The starting design was a 94-residue minibinder of three helices, set against an M67 family metallopeptidase from an Acidobacteriota bacterium.

Target sequence: MEIRRAAVELMRAHARRALPHECCGLLIGDGAVIDRAVPARNLRASPDRYLIDPADHCAALRVARAAGLEVVGAYHSHPTGTLLPSEVDCREATYPEFIYAIVAPGRGRRPEVAAYRLARDAFQEIRLRVVS

Starting binder: MKSKKEKEVLEFRKILENAINQPEKQFEGDPERLKEYAPIRKELKKMLEILSEYDKKLLSLLSSGSLSEEGEEEELDRFFDFWEDELKERLSKQ

Predicted structure:
């Protein structure tokens, strides 16, 4: 799975602005490439949980349609800096077909983002390659 | 087999259903959060009731093949414009 550098940078900047809370948003792409990220309001206002505002999810569908792409997943941040999914993240993943990306707010650290798919009862990590 | 446009309409219904149902599970054991979310959940339930007639009509129209490609896009644009505006208005008051 590929992801554009600009999408990673947007997610990390969003994660920093939301501190000490988790940020979240939608991923737009075509199944092979995550083309962009669309920020969303987090209805939970929490450092360890998120709930994407459904109005922003609807807006992301419209962005995807306008670009000839799809909503392929969601992202959220961990203020702690871990890229590992929590038990809550796994339990509350709603869309079995989504890519779930986790981003950290820190600077200059690698890896910057990790991605997962829901496989049966747990997240399975997807290999991401950042592209221009 | 459902078209891409039909799948998009159904995805919107799923977004509302999840926003109604997921917080009950996610906030289990946190009565303050449940109370805080209750007004949002109530508005979403009203919207889902209204939606259930509109999305059936649109899905029937899309499946019939009676519209041109441009006509289908126009109906989808009107559908999502209306519901995005309703979501923003109703949730902004909470």
């Amino acid at each position: 799975m590929e992801i554009r550098r600009a999408a990673v940078e947007l997610m990390r900047a969003h994660a920093r602005r939301a501190l000490p809370h988790e940020c979240c948003g939608l991923l737009i792409g075509d199944g092979a490439v995550i083309d962009r990220a669309v920020p969303a309001r987090n209805l939970r206002a929490s450092p360890d949980r998120y709930l994407i505002d459904p109005a922003d999810h609807c807006a992301a569908l419209r962005v995807a349609r306008a670009a000839g792409l799809e909503v392929v997943g969601a992202y959220h941040s961990h203020p702690t800096g871990t890229l590992l999914p929590s038990e809550v993240d796994c339990r509350e993943a709603t869309y079995p077909e989504f890519i779930y990306a986790i981003v950290a707010p820190g600077r200059g650290r690698r890896p910057e983002v990790a991605a997962y798919r829901l496989a049966r009862d747990a997240f399975q990590e997807i290999r991401l390659r950042v592209v221009s | 087999m459902k078209s891409k446009k039909e799948k998009e309409v159904l995805e919107f219904r799923k977004i509302l259903e999840n926003a109604i149902n997921q917080p009950e599970k996610q906030f289990e054991g946190d009565p303050e959060r449940l109370k805080e979310y209750a007004p949002i959940r109530k508005e979403l339930k009203k919207m889902l009731e209204i939606l259930s007639e509109y999305d059936k009509k649109l899905l029937s129209l899309l499946s019939s093949g009676s519209l041109s490609e441009e006509g289908e896009e126009e109906e989808l644009d009107r559908f999502f414009d209306f519901w995005e505006d309703e979501l923003k208005e109703r949730l902004s008051k909470q």

Helices 1 and 3 did most of the work. Binder I15 lay against target P54, H57 and L61, while a row of binder acids paired with target R62 and R65. At the edges, helix 1 reached target T94 and Y95, the following loop met R44 and E92, and helix 2 touched L51. All structures were predicted, and each effect came from comparing those models, with nothing measured.

## Step 1: F27W

Binder F27, in the loop, rested against target R44. For F27W, the predicted binding was essentially unchanged from the starting design. Tryptophan leaned on the same arginine, and binder R33 came near that like charge. The larger ring apparently offered nothing extra, so the start remained the current lead.

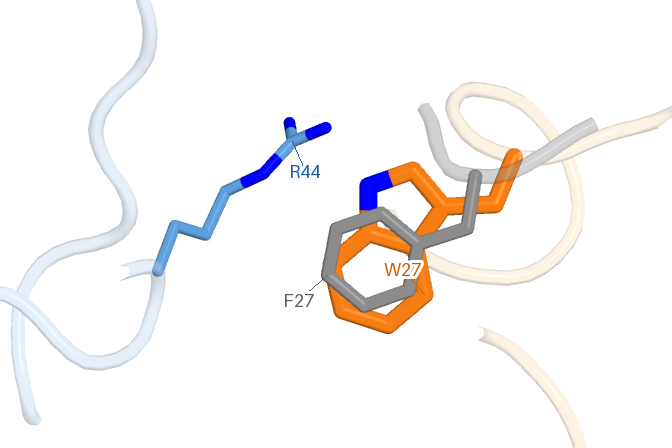
F27W beside target R44, with the old side chain gray, the new one orange and the target blue. Each close-up shows one of several predicted models, with close polar atoms joined by dashes; a bond that most other predictions lack is treated as absent in the text.

## Step 2: K4E, I15T and E75G

Binder I15 sat on target P54, H57 and L61, K4 grazed target L69 and E70, and E75 had no regular partner. Owing to these mutations, the modelled complex weakened sharply, and the binder could not be placed reliably. A small polar threonine on that largely nonpolar patch was the likeliest culprit, though it was not tested alone.

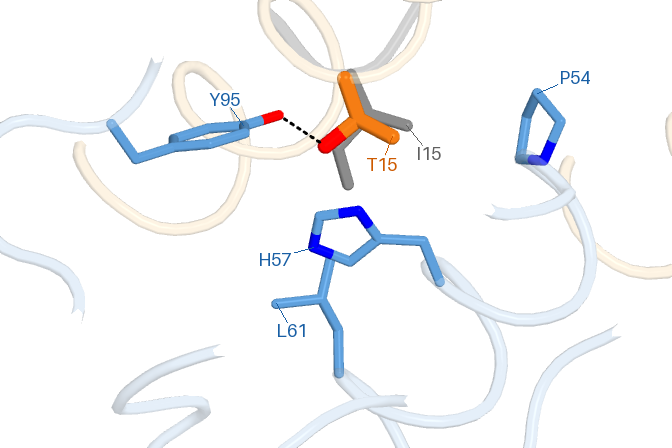
I15T with target P54, H57, L61 and Y95.

## Step 3: K25Q

Binder K25, in the loop, made no lasting contact. Think of K25Q as a neutral mutation for predicted binding. Glutamine brushed target E92, binder Q22 hydrogen-bonded to that residue's backbone, and binder N18 settled against target Y95, but these peripheral gains seemed to count for little.

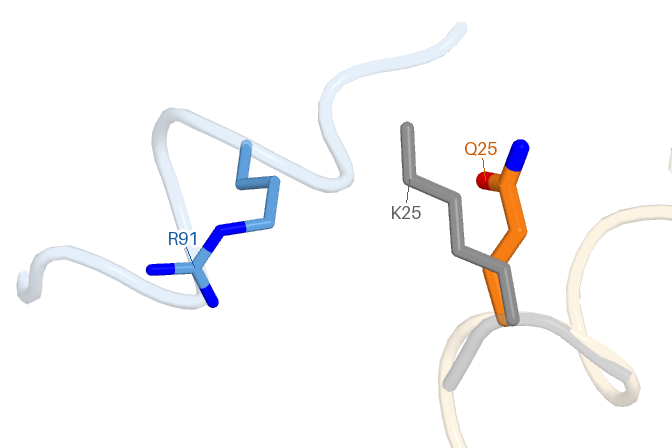
K25Q near target R91.

## Step 4: E36K

Binder E36, on helix 2, did not engage the target. Computed against the current lead, E36K came out flat for binding. Lysine found no partner either, which probably explained why the charge reversal was tolerated, although binder R33 again approached target R44.

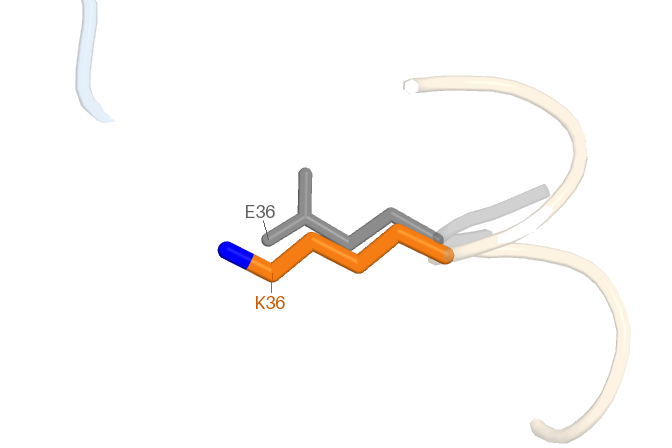
E36K, with no target residue near enough to draw.

## Step 5: I15E, F27L and Y37W

Binder I15 covered the patch around target H57, F27 met target R44, and Y37 touched target L51. In silico, this variant's affinity fell far below the current lead's, and no dependable pose emerged. Burying a carboxylate at position 15 would be costly, but the two aromatic positions may have shared the blame.

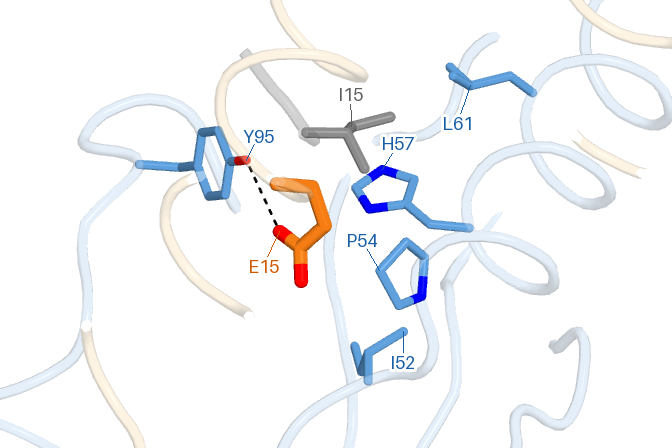
I15E with target I52, P54, H57, L61 and Y95.

## Step 6: K14A

Binder K14 lay along target Y95. The prediction for K14A was binding about level with the current lead. Alanine only skimmed the ring, while binder I15 and L87 picked up target C58. The lysine contact looked dispensable, or at least easily offset.

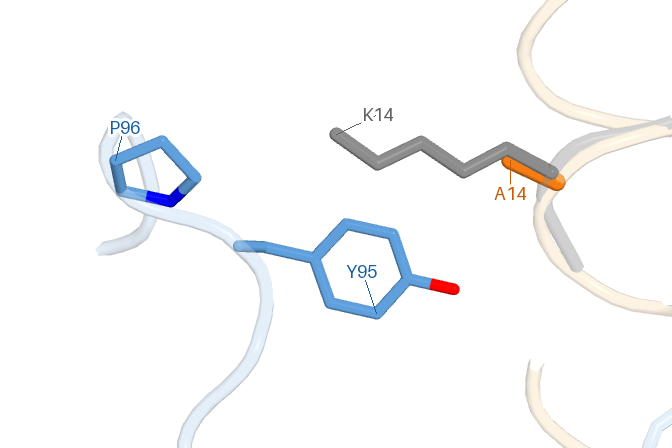
K14A beside target Y95 and P96.

## Step 7: I15L and F80A

Binder I15 fitted against target P54, H57 and L61, and F80 lay across target R62 and R65. With these two mutations, the predicted complex weakened and lost its well-defined placement. Leucine preserved the hydrophobic character, so its different branching, the missing phenyl ring, or both could have been responsible.

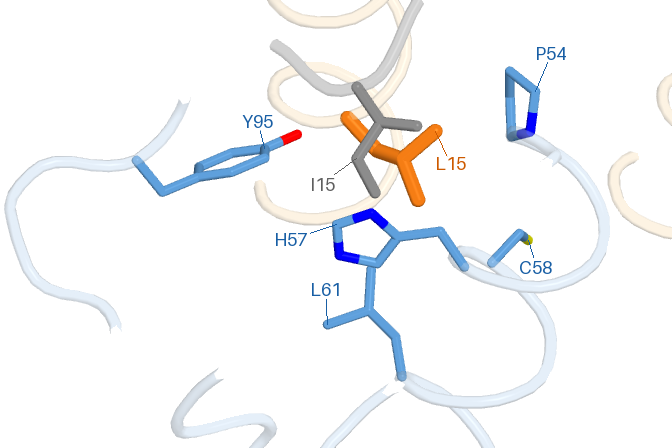
I15L with target P54, H57, C58, L61 and Y95.

## Step 8: K14L, I15W and Q26V

Binder K14 touched target Y95 and I15 the P54 patch, while Q26 met target E92 and made a backbone hydrogen bond with R44. This set amounted to a large downgrade in predicted binding, with no trustworthy pose. Tryptophan may have been too bulky. Every variant altering I15 had fared worse, though always with other mutations present.

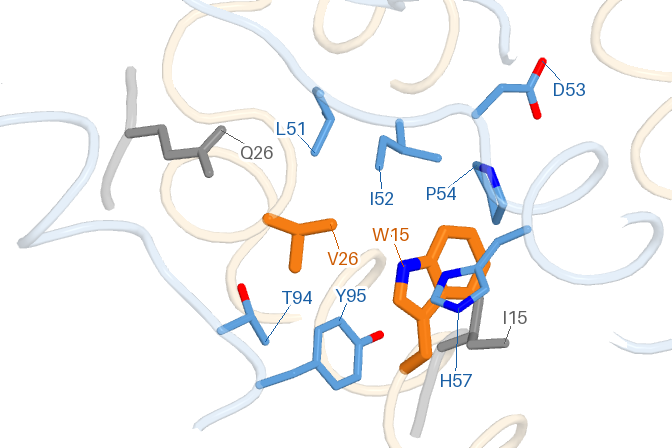
I15W and Q26V laid onto the earlier design's pose, with target residues including P54, H57, T94 and Y95.

## Step 9: F12L, K25R and L76A

Binder F12 touched target C58, L76 touched target R65, and K25 was free. Set against the current lead, the computed outcome was flat. L12 scarcely reached C58, A76 and binder E73 let go of R65, and I15 lost target L61. Meanwhile, R25 formed a salt bridge with target E92, so gains along the loop may have balanced losses along the helices.

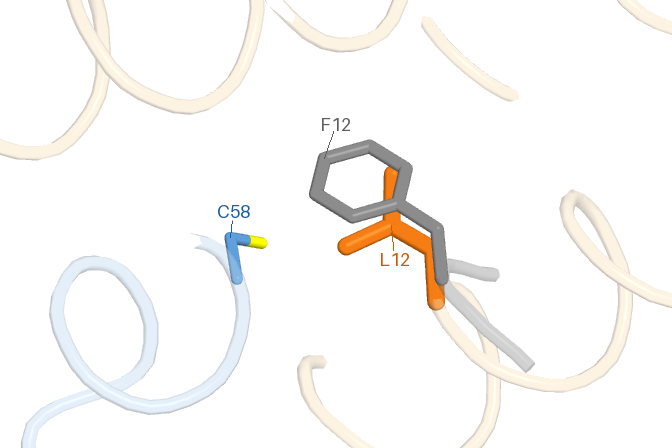
F12L beside target C58.

## Step 10: K25R

Here the unengaged binder K25 became arginine on its own. In silico, affinity was on par with the current lead. Arginine merely grazed target E92 and T94, and binder P23 met target L51. The salt bridge of step 9 did not recur, suggesting that it depended on the accompanying mutations.

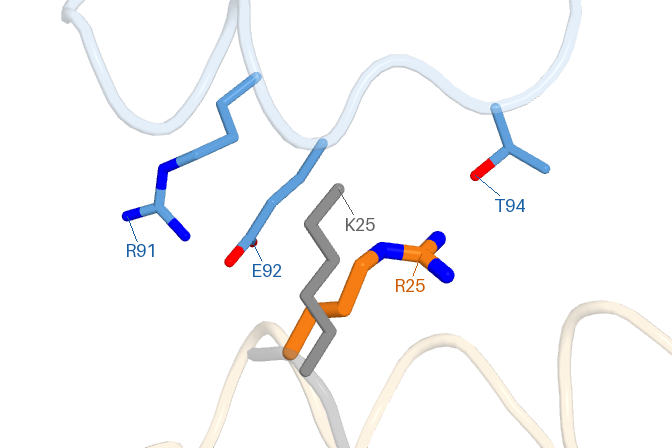
K25R with target R91, E92 and T94.

## Step 11: E11S and D77A

Binder E11 lay against target L61, and D77 paired with target R65. For this pair, the computed verdict was little change in binding. Serine still reached L61, but alanine gave up the salt bridge, and binder Y37 and F80 slipped off target L51 and R62, respectively. Neighbouring acids plausibly covered for D77.

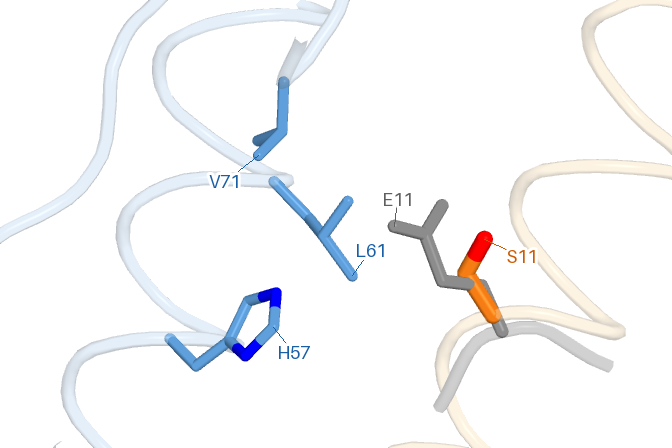
E11S with target H57, L61 and V71.

## Step 12: E70K and L76I

On binder helix 3, E70 had no stable partner and L76 leaned on target R65. After both mutations, the modelled complex held much as before. Isoleucine kept the contact, as one might expect of a similar aliphatic group, K70 stayed free, and binder F80 gained target L61. The starting design was still the current lead.

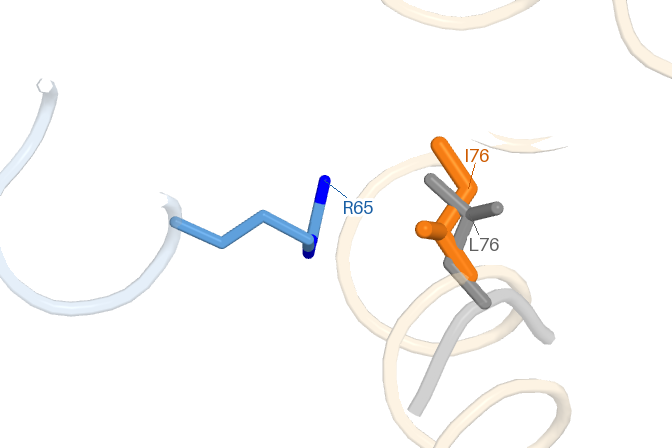
L76I against target R65.

## Step 13: E84I

Binder E84 touched target A59 and formed a salt bridge with R62. Think of E84I as an upgrade to predicted binding; it became the current lead. Isoleucine lay across target C58, A59 and R62, and binder I15 also reached C58. The binder loop gained contacts with target E92 and T94, while K14 left target Y95. Nonpolar coverage of this helix face was apparently worth more than the ion pair.

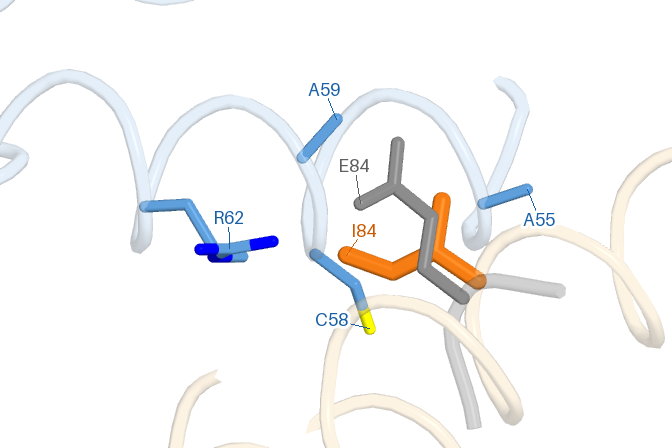
E84I with target A55, C58, A59 and R62.

## Step 14: D77V

In the new lead, binder D77 bridged both target R62 and R65. Computed against that lead, D77V was strongly negative for binding and left no reliable pose. Alanine had been tolerated here in step 11, so the acid may have mattered more once E84 was gone, or β-branched valine may have suited the helix poorly.

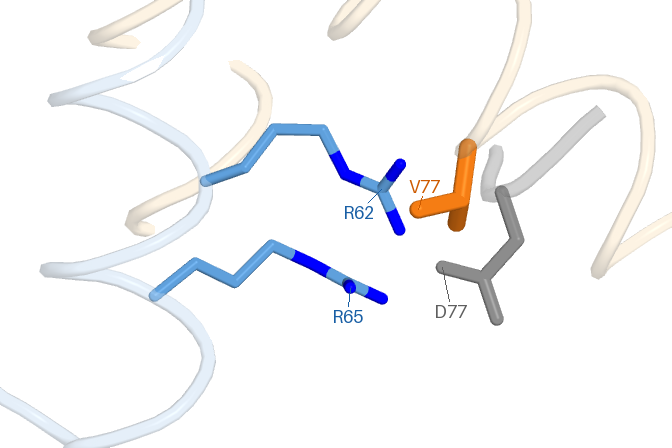
D77V laid onto the earlier design's pose, with target R62 and R65.

## Step 15: Y37H

Binder Y37 rested on target L51. The Y37H variant's modelled affinity roughly matched the current lead's, and it was not kept. Histidine only brushed target L43 and L51, while binder Q26 rearranged its hydrogen bonds to target R44 and E92. Close packing by the tyrosine seemed unnecessary.

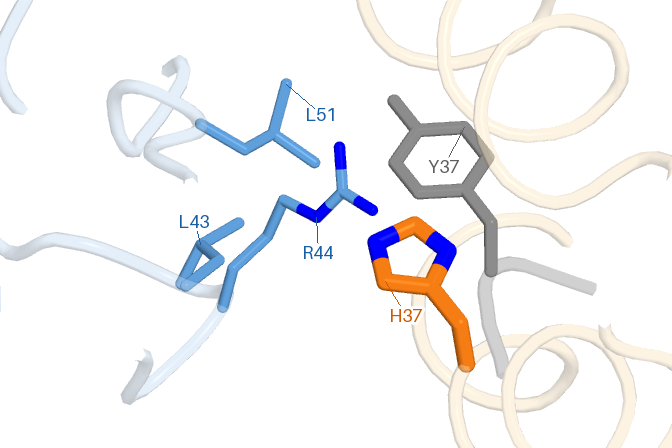
Y37H with target L43, R44 and L51.

## Step 16: E36K and Y37F

Binder E36 had no regular contact, and its neighbour Y37 lay on target L51. The call for this pair was far weaker predicted binding than the current lead, with no convincing placement. The contacts did not explain it, since E36K had been neutral in the starting design and histidine was tolerated at 37. Losing the ring's polar group, or combining the mutations in this background, may have mattered.

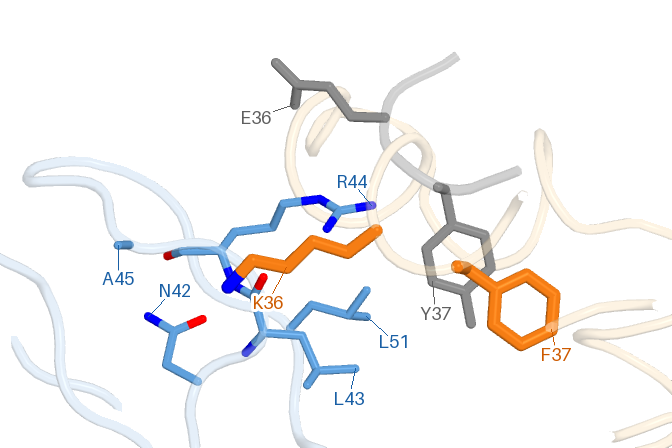
Y37F and E36K laid onto the earlier design's pose, with target N42, L43, R44, A45 and L51.

## Step 17: D55E

Binder D55, on helix 2, made no persistent contact with the target. Owing to D55E, the predicted complex strengthened, and the mutation joined E84I in the current lead. Glutamate made no contact either, so the interface offered no explanation. Its greater helix propensity might have steadied the binder.

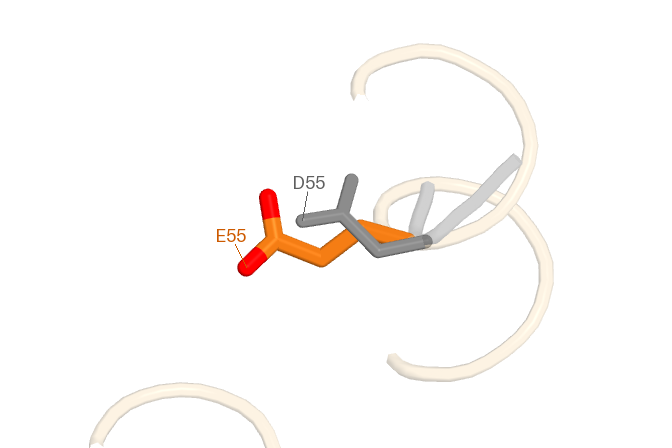
D55E, with no target residue within drawing distance.

## Step 18: E11I, L44S and K88H

In the current lead, binder E11, L44 and K88 touched target L61, P54 and A55, respectively. Together the mutations were an upgrade to computed binding, and all were carried forward. I11 lay on target Y95, H88 met target A59 and R62, and binder I40 took up P54 as S44 withdrew.

Helix 1 also gave up contacts, with E8, F12 and I15 releasing target R65, C58 and L61, respectively. This suggested that the binder had reseated itself, perhaps helped by a nonpolar partner for the tyrosine ring, but no single mutation could be credited.

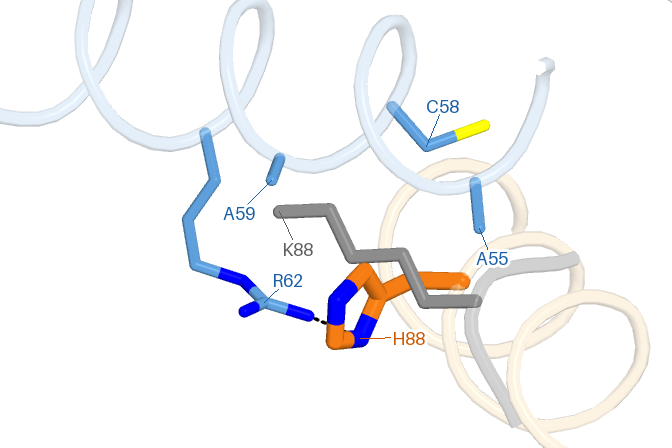
K88H, with the old binder laid onto the new pose, beside target A55, C58, A59 and R62.

## Step 19: E8K and Q22V

Binder E8 now sat near the like charge of target E70, and Q22 touched target L51. Computed against the current lead, the pair was positive for binding and was kept. K8 had no steady partner, and V22 stayed on L51. Binder R33, I40 and D81 gained contacts with target A45, L43 and R65, respectively, while K4 lost target E70 and Q26 lost target E92. Relief of charge repulsion, a more hydrophobic neighbour for L51, or both may have helped.

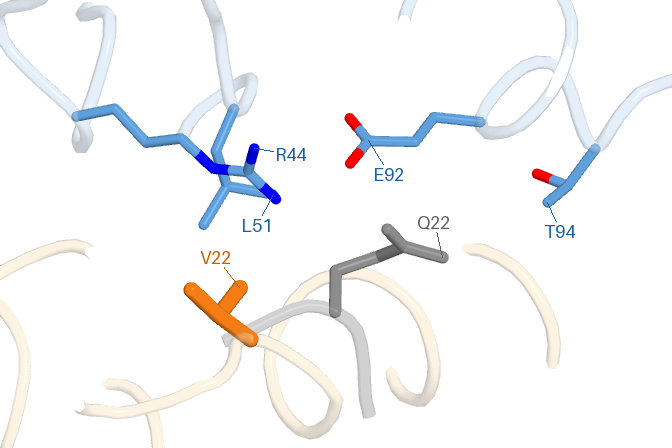
Q22V with target R44, L51, E92 and T94.

## The resulting design

The best design overall came from step 19 and carried E8K, E11I, Q22V, L44S, D55E, E84I and K88H. Its predicted binding was far better than the start's, and its interface was modelled with confidence.

Final binder: MKSKKEKKVLIFRKILENAINVPEKQFEGDPERLKEYAPIRKESKKMLEILSEYEKKLLSLLSSGSLSEEGEEEELDRFFDFWIDELHERLSKQ

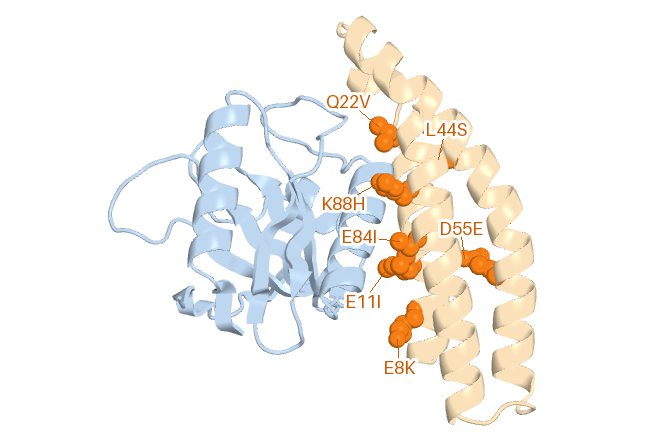
The final complex, with the target pale blue, the binder pale orange and side chains differing from the start as orange spheres.

The predictions favored nonpolar coverage of the target helix from P54 to R65. Binder I15 and A19 supplied it from one side, with I84, L87, H88 and L91 on the other and I40 closing in on P54. Isoleucine at 84 was the clearest lesson, because it helped on its own. Target R62 and R65 retained acidic partners, finally binder D81 and D85. At the edges, the favored design put I11 and K14 against target Y95 and V22 and Y37 against target L51. Polar N18 hydrogen-bonded to target T94 and Y95, and Q26 to target R44.

The models argued for keeping isoleucine at binder position 15 and avoiding polar, charged or bulky replacements, although that evidence came only from combined mutations. Once I84 was present, they also disfavored valine in place of D77 and the pairing of E36K with Y37F. Single substitutions at binder positions 14, 25 and 27 made little difference. Above all, the predictions favored well-fitted aliphatic side chains on the target helix, with carboxylates kept within reach of its two arginines.